The target is the Veg protein from Bacillota: MREIGQSIVEAKARVQKIVGIPVLVKINGGRGKSSLYHGKVTALFPSIFTVELEGGEKRTFSYSDVHTKNVLFLKSKDSD

The starting binder is a nanobody (VHH): QVQLVESGGGLVQAGGSLRLSCAASGRTLSRYNMGWFRQAPGKEREFVAAIFRLGDSTYYADSVKGRFTISRDNAKNTVYLQMNSLKPEDTAVYYCAAFRGGILLGNTENAAYWGQGTQVTVSS

Modelled complex:
Amino acid sequence: MREIGQSIVEAKARVQKIVGIPVLVKINGGRGKSSLYHGKVTALFPSIFTVELEGGEKRTFSYSDVHTKNVLFLKSKDSD
Amino acid sequence: QVQLVESGGGLVQAGGSLRLSCAASGRTLSRYNMGWFRQAPGKEREFVAAIFRLGDSTYYADSVKGRFTISRDNAKNTVYLQMNSLKPEDTAVYYCAAFRGGILLGNTENAAYWGQGTQVTVSS
């Protein structure tokens, strides 16, 4: 219970650090499915945040998705 | 309409190097995210490396990280895979693929176009 709250605060802080920065986004689906997109975090809310993917598609994730590694943000080589 | 043709495969001893090329005809590759995949006999096709059109960001499977390098030359409409420190487990047919968006990394593919493949054989 208390460890979950701490983990979510840490996940939120990690997402805040990359707002507006182009990154590679790895989305882990069920049954071993994973996908890789170029995108950026564009909006933050108390429990969720929005990622704009290449091509303009917007996806919404929770901070628990970051904590459980259902979504990962990877350093882009040329993301300046 | 769009053809991707891989070349540069062959037989090489362990520790050796090969450079694969993937040349496109029909359309420019600069509009696509590009990936290399490989398939060994009796195994599922697996992801090797990707290069994204925006910023030329790259991503590698853990099994090849530090040994393989993906690059592209948009003027030549070609993507390369430099393979160094080759191991027998790298033996496979290597395929290049073009993607309009994200790249599926597992055993599911969403490629718009695939090449026909080039054989790489690494002897011990």
């Amino acid at each position: 219970m208390r460890e979950i709250g701490q983990s979510i605060v840490e996940a939120k802080a990690r997402v805040q650090k990359i707002v507006g920065i182009p990154v590679l986004v790895k989305i882990n689906g069920g049954r071993g499915k994973s996908s890789l997109y170029h995108g950026k975090v564009t909006a933050l809310f108390p429990s969720i945040f929005t990622v704009e993917l290449e091509g303009g598609e917007k996806r919404t994730f929770s901070y628990s998705d970051v904590h459980t590694k259902n979504v990962l943000f990877l350093k882009s080589k040329d993301s300046d | 309409q769009v053809q991707l043709v891989e070349s540069g495969g062959g037989l090489v001893q362990a520790g050796g190097s090969l450079r694969l090329s993937c040349a496109a005809s029909g359309r420019t590759l600069s509009r696509y995210n590009m990936g290399w995949f490989r398939q060994a006999p009796g195994k599922e096709r697996e992801f090797v490396a990707a290069i994204f059109r925006l910023g030329d960001s790259t991503y590698y499977a853990d099994s090849v990280k530090g040994r393989f390098t993906i690059s592209r030359d948009n003027a030549k409409n070609t993507v390369y895979l430099q393979m160094n420190s080759l191991k027998p487990e790298d033996t496979a047919v290597y395929y290049c693929a073009a993607f309009r968006g994200g790249i599926l990394l597992g055993n599911t593919e969403n490629a718009a176009y695939w090449g026909q493949g080039t054989q790489v054989t690494v002897s011990s």

The site centres on the target's strands. From the binder's CDR2, Phe52 lies against target Leu24, Leu36, Tyr37 and His38, and Tyr59 against target Leu36 and Leu74. From CDR3, Ile103 and Leu105 pair backbone to backbone with target Leu36 and Ser34. Binder Asn33 hydrogen-bonds to target Glu54, which also forms a salt bridge with binder Arg53.

Numbering runs sequentially along each chain, not by an antibody scheme. Every structure and binding effect here is computed, not measured.

## Variant 1: G55L/T108D

Would we expect G55L/T108D to bind less well than the starting design?

Result: No, better binding is expected, and both edits are carried forward.

Neither original residue has a steady contact. Now binder Leu55 grazes target Pro22, His38 and Ser76, while binder Asp108 pairs its negative charge with target Lys33. Binder Ser57 also gains a hydrogen bond to target His38 and packing against Ser76. Either edit could account for the gain.

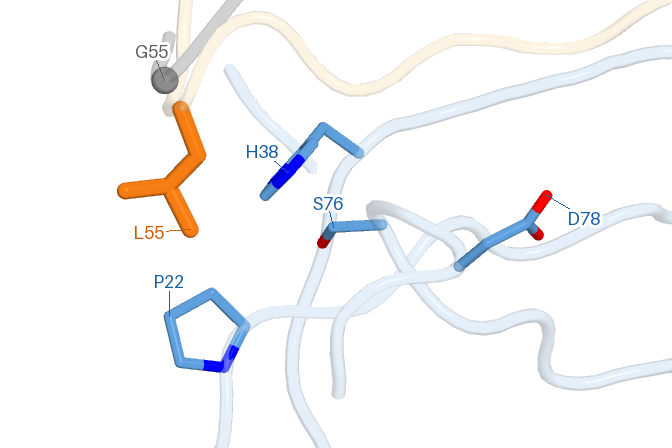
G55L beside target Pro22, His38 and Ser76, with the old side chain gray, the new one orange and target residues blue. Each close-up shows one of several predicted models, with close polar atoms joined by dashes; the text goes by what most predictions agree on, which may be fewer bonds.

## Variant 2: Y59E/G106Q

Is it fair to say that Y59E/G106Q outperforms the best design so far?

Result: No, it is predicted to bind far worse.

Binder Tyr59 covers target Leu36 and Leu74, and binder Gly106 brushes target Ser34. The variant cannot be placed reliably, so its contacts are unknown. A carboxylate plausibly suits those leucines poorly, though the glutamine may also contribute.

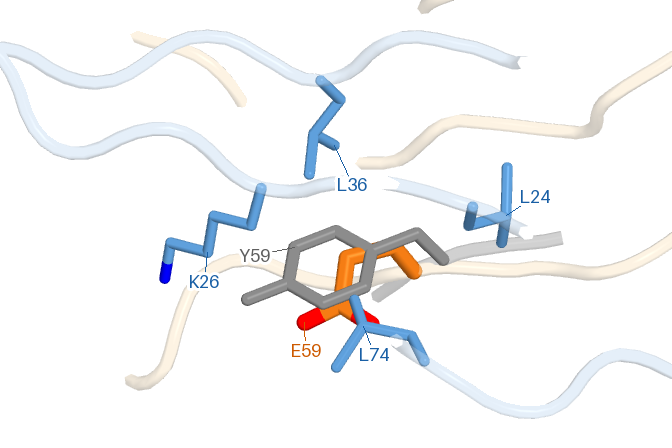
Y59E with target Leu24, Lys26, Leu36 and Leu74.

## Variant 3: L54I/L104A

After L54I/L104A, does predicted binding to the target go down?

Result: No, predicted binding goes up, and both edits stay.

Binder Ile54 keeps the leucine's backbone hydrogen bond and packing with target His38, and also reaches target Glu54. Binder Ala104 skims target Ser34 and Ser35 just as leucine does, suggesting that bulk is unnecessary there. Binder Leu105 picks up packing against target Lys26. The salt bridge from binder Asp108 to target Lys33 disappears, so it seems dispensable.

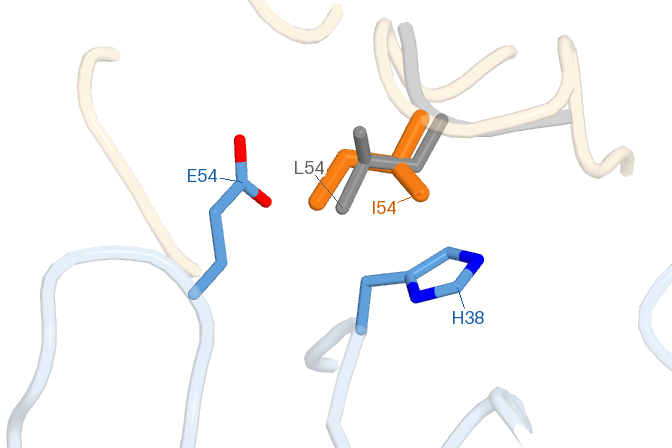
L54I with target His38 and Glu54.

## Variant 4: S57Y/G106R

Is modelled binding preserved, improved or reduced following S57Y/G106R?

Result: Greatly reduced, according to the prediction.

Binder Tyr57 extends the serine's packing to target Pro22 and Val23, trading a hydrogen bond to target His38 for one to the Pro22 backbone. Binder Arg106 bonds to the backbone of target Gly32. But binder Ile54 loses its backbone bond to target His38, and binder Arg53 its packing against target Glu54. The larger side chains may win their contacts by displacing CDR2.

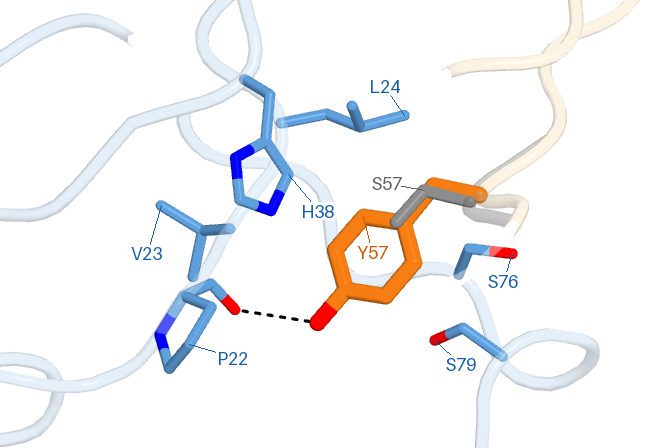
S57Y with target Pro22, Val23, Leu24, His38 and Ser76.

## Variant 5: Y59M/L105Y

If Y59M/L105Y goes into the binder, is the predicted complex more or less stable?

Result: Far less stable, as modelled.

Binder Tyr59 and Leu105 both rest on target Leu36, with Leu105 also against target Lys26 and Ser34. No trustworthy arrangement emerges once they change. Disturbing the cover over Leu36 is a possible cause, but the edits cannot be separated.

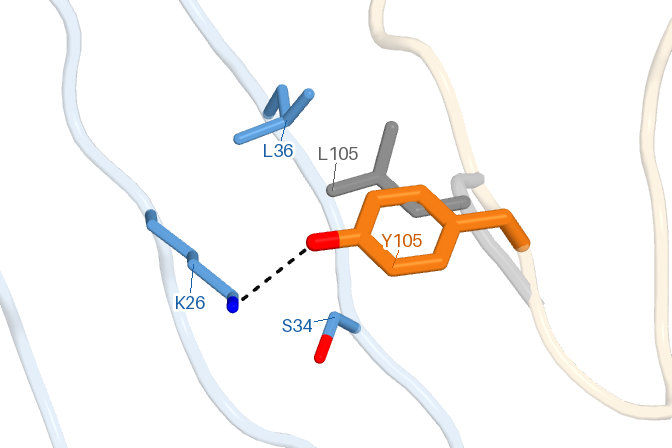
L105Y with target Lys26, Ser34 and Leu36.

## Variant 6: R53Y/L55I

Is R53Y/L55I expected to bind less well than the best design so far?

Result: Yes, much weaker binding is predicted.

Binder Arg53 lies against target Glu54 and forms a salt bridge with it, whereas the neutral tyrosine finds no lasting partner. Binder Leu55 sits on target Pro22, which isoleucine only brushes. Binder Ile54 also loses its backbone bond to target His38 and its packing against Glu54. The missing charge pair is a likely contributor.

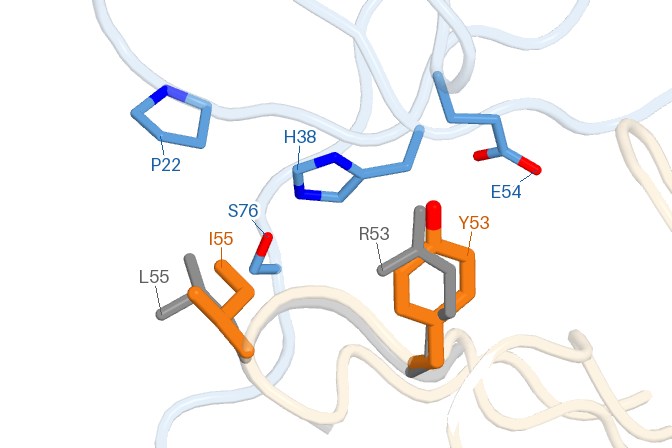
R53Y and L55I with target Pro22, His38, Glu54 and Ser76.

## Variant 7: I54R/L105F

Can we say that I54R/L105F beats the best design so far?

Result: No, its computed binding falls far short.

Binder Arg54 still meets target His38, but loses the backbone bond there and the packing against target Glu54, with no salt bridge in return. Binder Phe105 keeps its backbone pairing with target Ser34 but leaves target Leu36. Both larger residues appear to fit less closely.

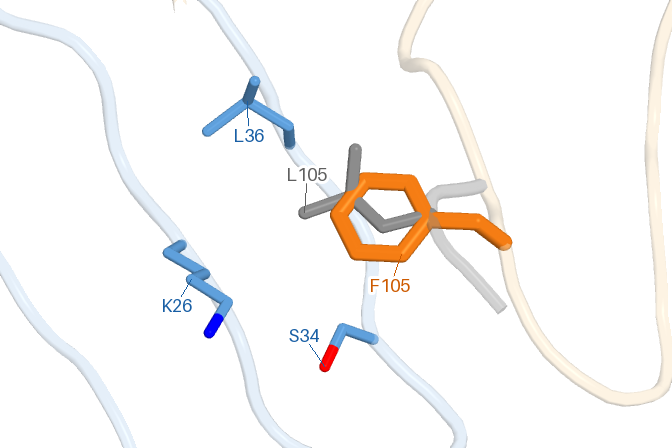
L105F with target Lys26, Ser34 and Leu36.

## Variant 8: Y59I/G106Q

Does computed binding drop once Y59I/G106Q is made?

Result: Yes, it is predicted to drop sharply.

There is no dependable structure to explain why. Isoleucine keeps binder position 59 hydrophobic for target Leu36 and Leu74, yet this pair fares as badly as Y59E/G106Q does. The cost could lie in the missing ring, the glutamine or both.

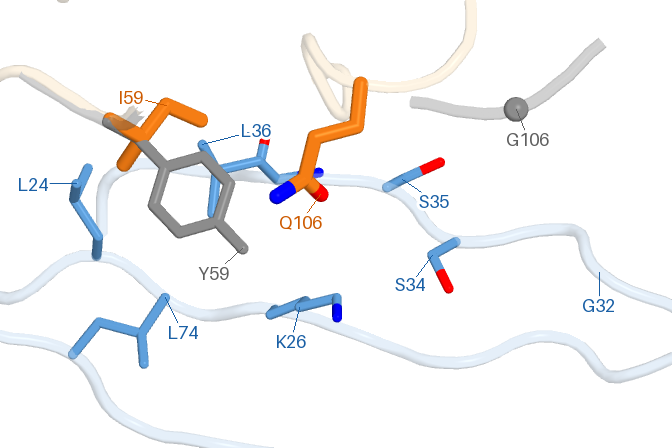
Y59I/G106Q laid onto the earlier design's pose, with target Gly32, Ser34, Leu36 and Leu74.

## Variant 9: F52P/G106F

Is F52P/G106F expected to preserve, improve or reduce binding?

Result: It severely reduces predicted binding.

The variant's position on the target is uncertain. Proline probably cannot replace binder Phe52 across target Leu24, Leu36, Tyr37 and His38, and it constrains the backbone. Binder Gly106, next to target Ser34, again gains bulk, so the blame may be shared.

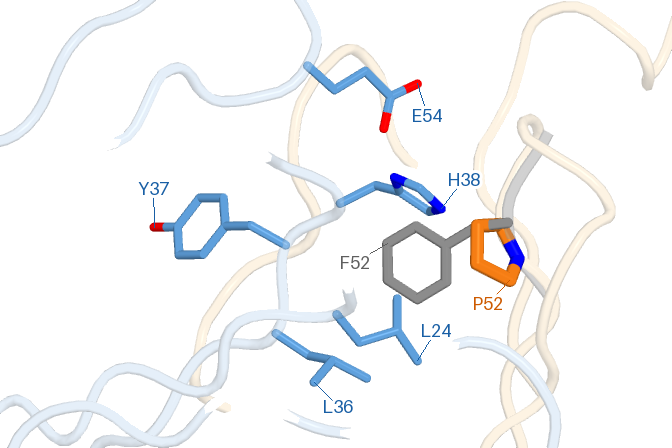
F52P laid onto the earlier design's pose, with target Leu24, Leu36, Tyr37 and His38.

## Variant 10: G101I

With G101I in the binder, would the modelled complex be more or less stable?

Result: Much less stable, by computation.

Binder Gly101 has no steady contact, while isoleucine reaches target Glu54. Binder Tyr59 gains a hydrogen bond to target Lys26, and binder Ala104 meets target Ser35 and Tyr37. However, backbone bonds from binder Ile103 to target Leu36 and from binder Ile54 to target His38 vanish, as does binder Arg53's packing against target Glu54. In this loop, making room for isoleucine seems to disturb the backbone pairing.

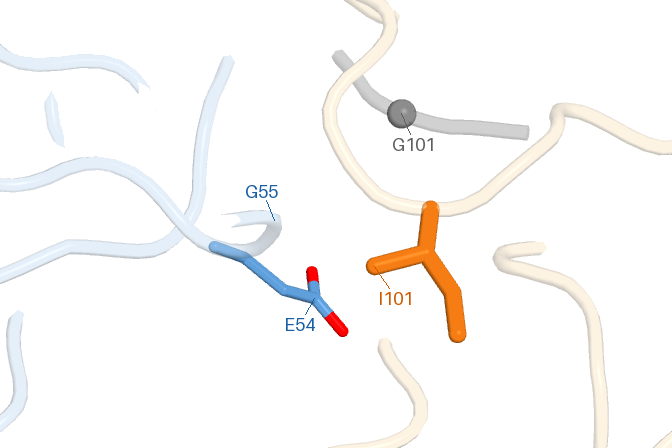
G101I with target Glu54 and Gly55.

## Variant 11: Y59H/L105F

Would we expect Y59H/L105F to bind less well than the best design so far?

Result: Yes, it is predicted to bind more weakly.

Binder His59 still meets target Leu36 and Leu74, and binder Phe105 retains the leucine's contacts with target Lys26, Ser34 and Leu36. The contacts therefore do not explain the loss. It is milder than in the other variants at position 59, which hints that a ring helps there.

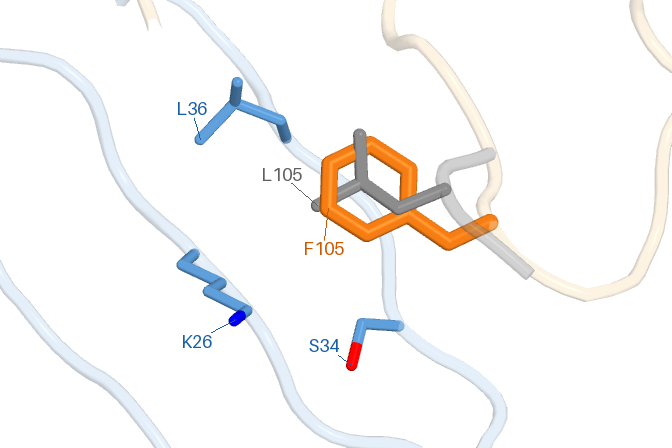
L105F beside target Lys26, Ser34 and Leu36.

## Variant 12: G102A/L105I

Is it true that G102A/L105I outperforms the best design so far?

Result: Yes, it is predicted to bind better, and both edits are kept.

Binder Gly102 only grazes target Leu36 and Tyr37, whereas alanine's methyl group settles against Tyr37. Binder Ile105 preserves the leucine's contacts. Further along, binder Gly106 gains a backbone pairing with target Ser34, and binder Asn107 bonds to the backbones of target Arg31 and Gly32. Together the edits seem to seat CDR3 more fully along the strand.

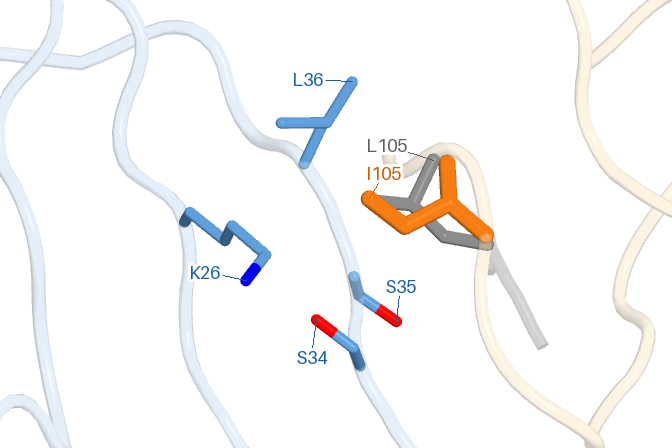
L105I with target Lys26, Ser34, Ser35 and Leu36.

## Variant 13: T58N/I103M

After T58N/I103M, is binding predicted to fall?

Result: Yes, modelled binding falls steeply.

Binder Thr58 and Ile103 pair backbone to backbone with target Ser76 and Leu36, respectively. Both are beta-branched, a shape that favors an extended backbone, and neither replacement is. That may matter, but the variant yields no reliable structure to check.

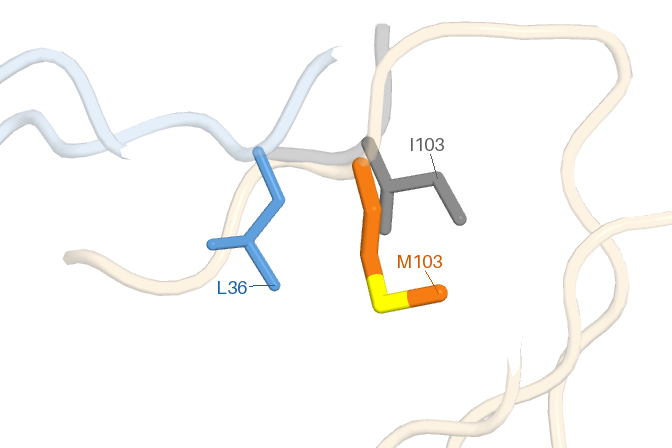
I103M with target Leu36.

## Variant 14: D56I/I103T

Following D56I/I103T, is computed binding preserved, improved or reduced?

Result: Reduced, by a large predicted margin.

Binder Asp56 only brushes target Lys77, while binder Ile103 pairs with target Leu36. Again the variant has no convincing placement. Threonine is beta-branched, so branching alone does not rescue this pair. Added polarity at position 103 or the lost charge at 56 could be responsible.

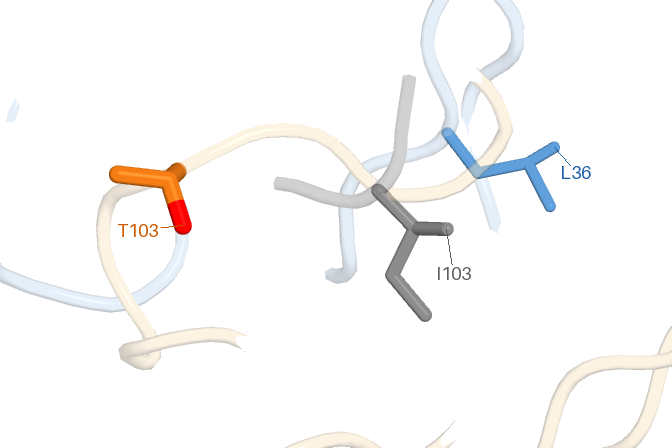
I103T laid onto the earlier design's pose, with target Leu36.

## Variant 15: G101I

If G101I goes into the binder now that it carries G102A/L105I, is the modelled complex more or less stable?

Result: More stable in the prediction, and the edit is adopted.

Here binder Gly101 lightly touches target Glu54. Isoleucine lies against both Glu54 and target Tyr37, with nothing lost elsewhere. The same edit does badly in variant 10, and only G102A/L105I distinguishes the two. Perhaps the more extensively paired CDR3 can now accept the side chain without shifting.

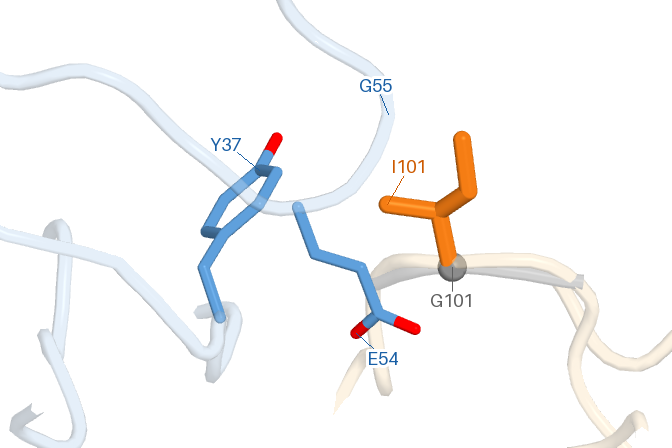
G101I with target Tyr37, Glu54 and Gly55.

## Variant 16: F52K

Would F52K be expected to bind less well than the best design so far?

Result: Yes, far weaker binding is predicted.

No credible bound arrangement is found, but this single edit isolates binder position 52. Phenylalanine spreads its ring over target Leu24, Leu36, Tyr37 and His38. A flexible, charged lysine is presumably a poor match for that largely nonpolar surface.

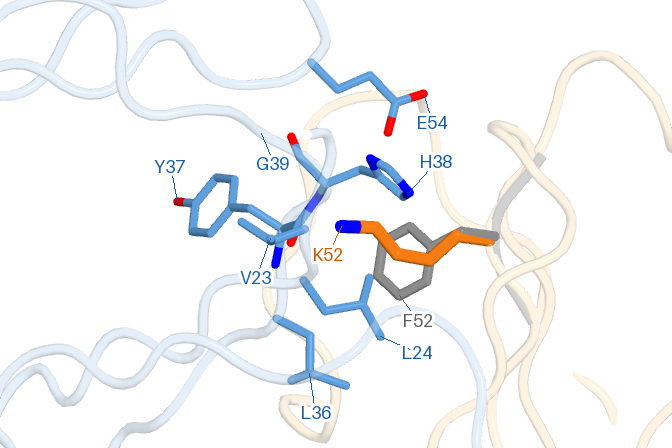
F52K laid onto the earlier design's pose, with target Leu24, Leu36, Tyr37 and His38.

## What the target wants

The best design overall is variant 15, which carries L54I/G55L/G101I/G102A/L104A/L105I/T108D. It is predicted to bind far better than the start, with a confidently modelled interface.

Its sequence is: QVQLVESGGGLVQAGGSLRLSCAASGRTLSRYNMGWFRQAPGKEREFVAAIFRILDSTYYADSVKGRFTISRDNAKNTVYLQMNSLKPEDTAVYYCAAFRIAIAIGNDENAAYWGQGTQVTVSS

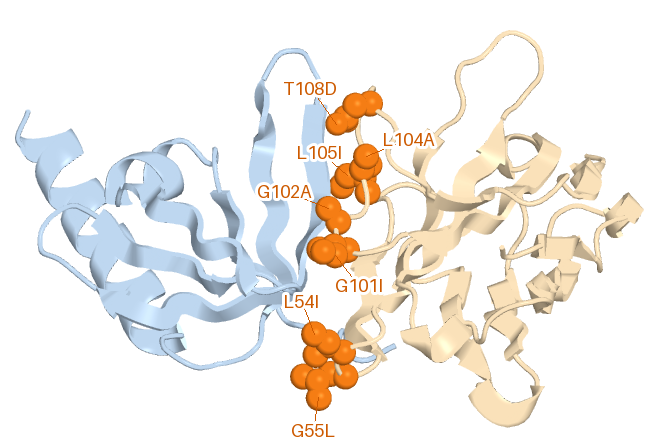
The whole final complex, with the target pale blue, the binder pale orange and side chains that differ from the start as orange spheres.

In CDR2, the predictions favor aromatic cover: binder Phe52 over the patch around target Leu24 and Leu36, and probably binder Tyr59 over target Leu36 and Leu74. They favor a positive Arg53 on the binder, joined by Asn33, opposite target Glu54. Aliphatic binder residues at 54 and 55 and a small, polar Ser57 suit the surface around target His38 and Pro22, while binder Thr58 pairs with the backbone of target Ser76.

In CDR3, they favor backbone pairing along target Gly32 to Leu36, through binder Ile103, Ile105, Gly106 and Asn107. Alanine serves at binder positions 102 and 104, and isoleucine at 101 helps against target Tyr37 and Glu54 once G102A/L105I is present.

The predictions disfavor lysine at binder position 52. On the less certain evidence of paired edits, they also argue against replacing binder Arg53, Tyr59 or Ile103, putting aromatic rings at 105, or adding bulk at 106. Above all, they favor extra packing that leaves the existing backbone hydrogen bonds intact.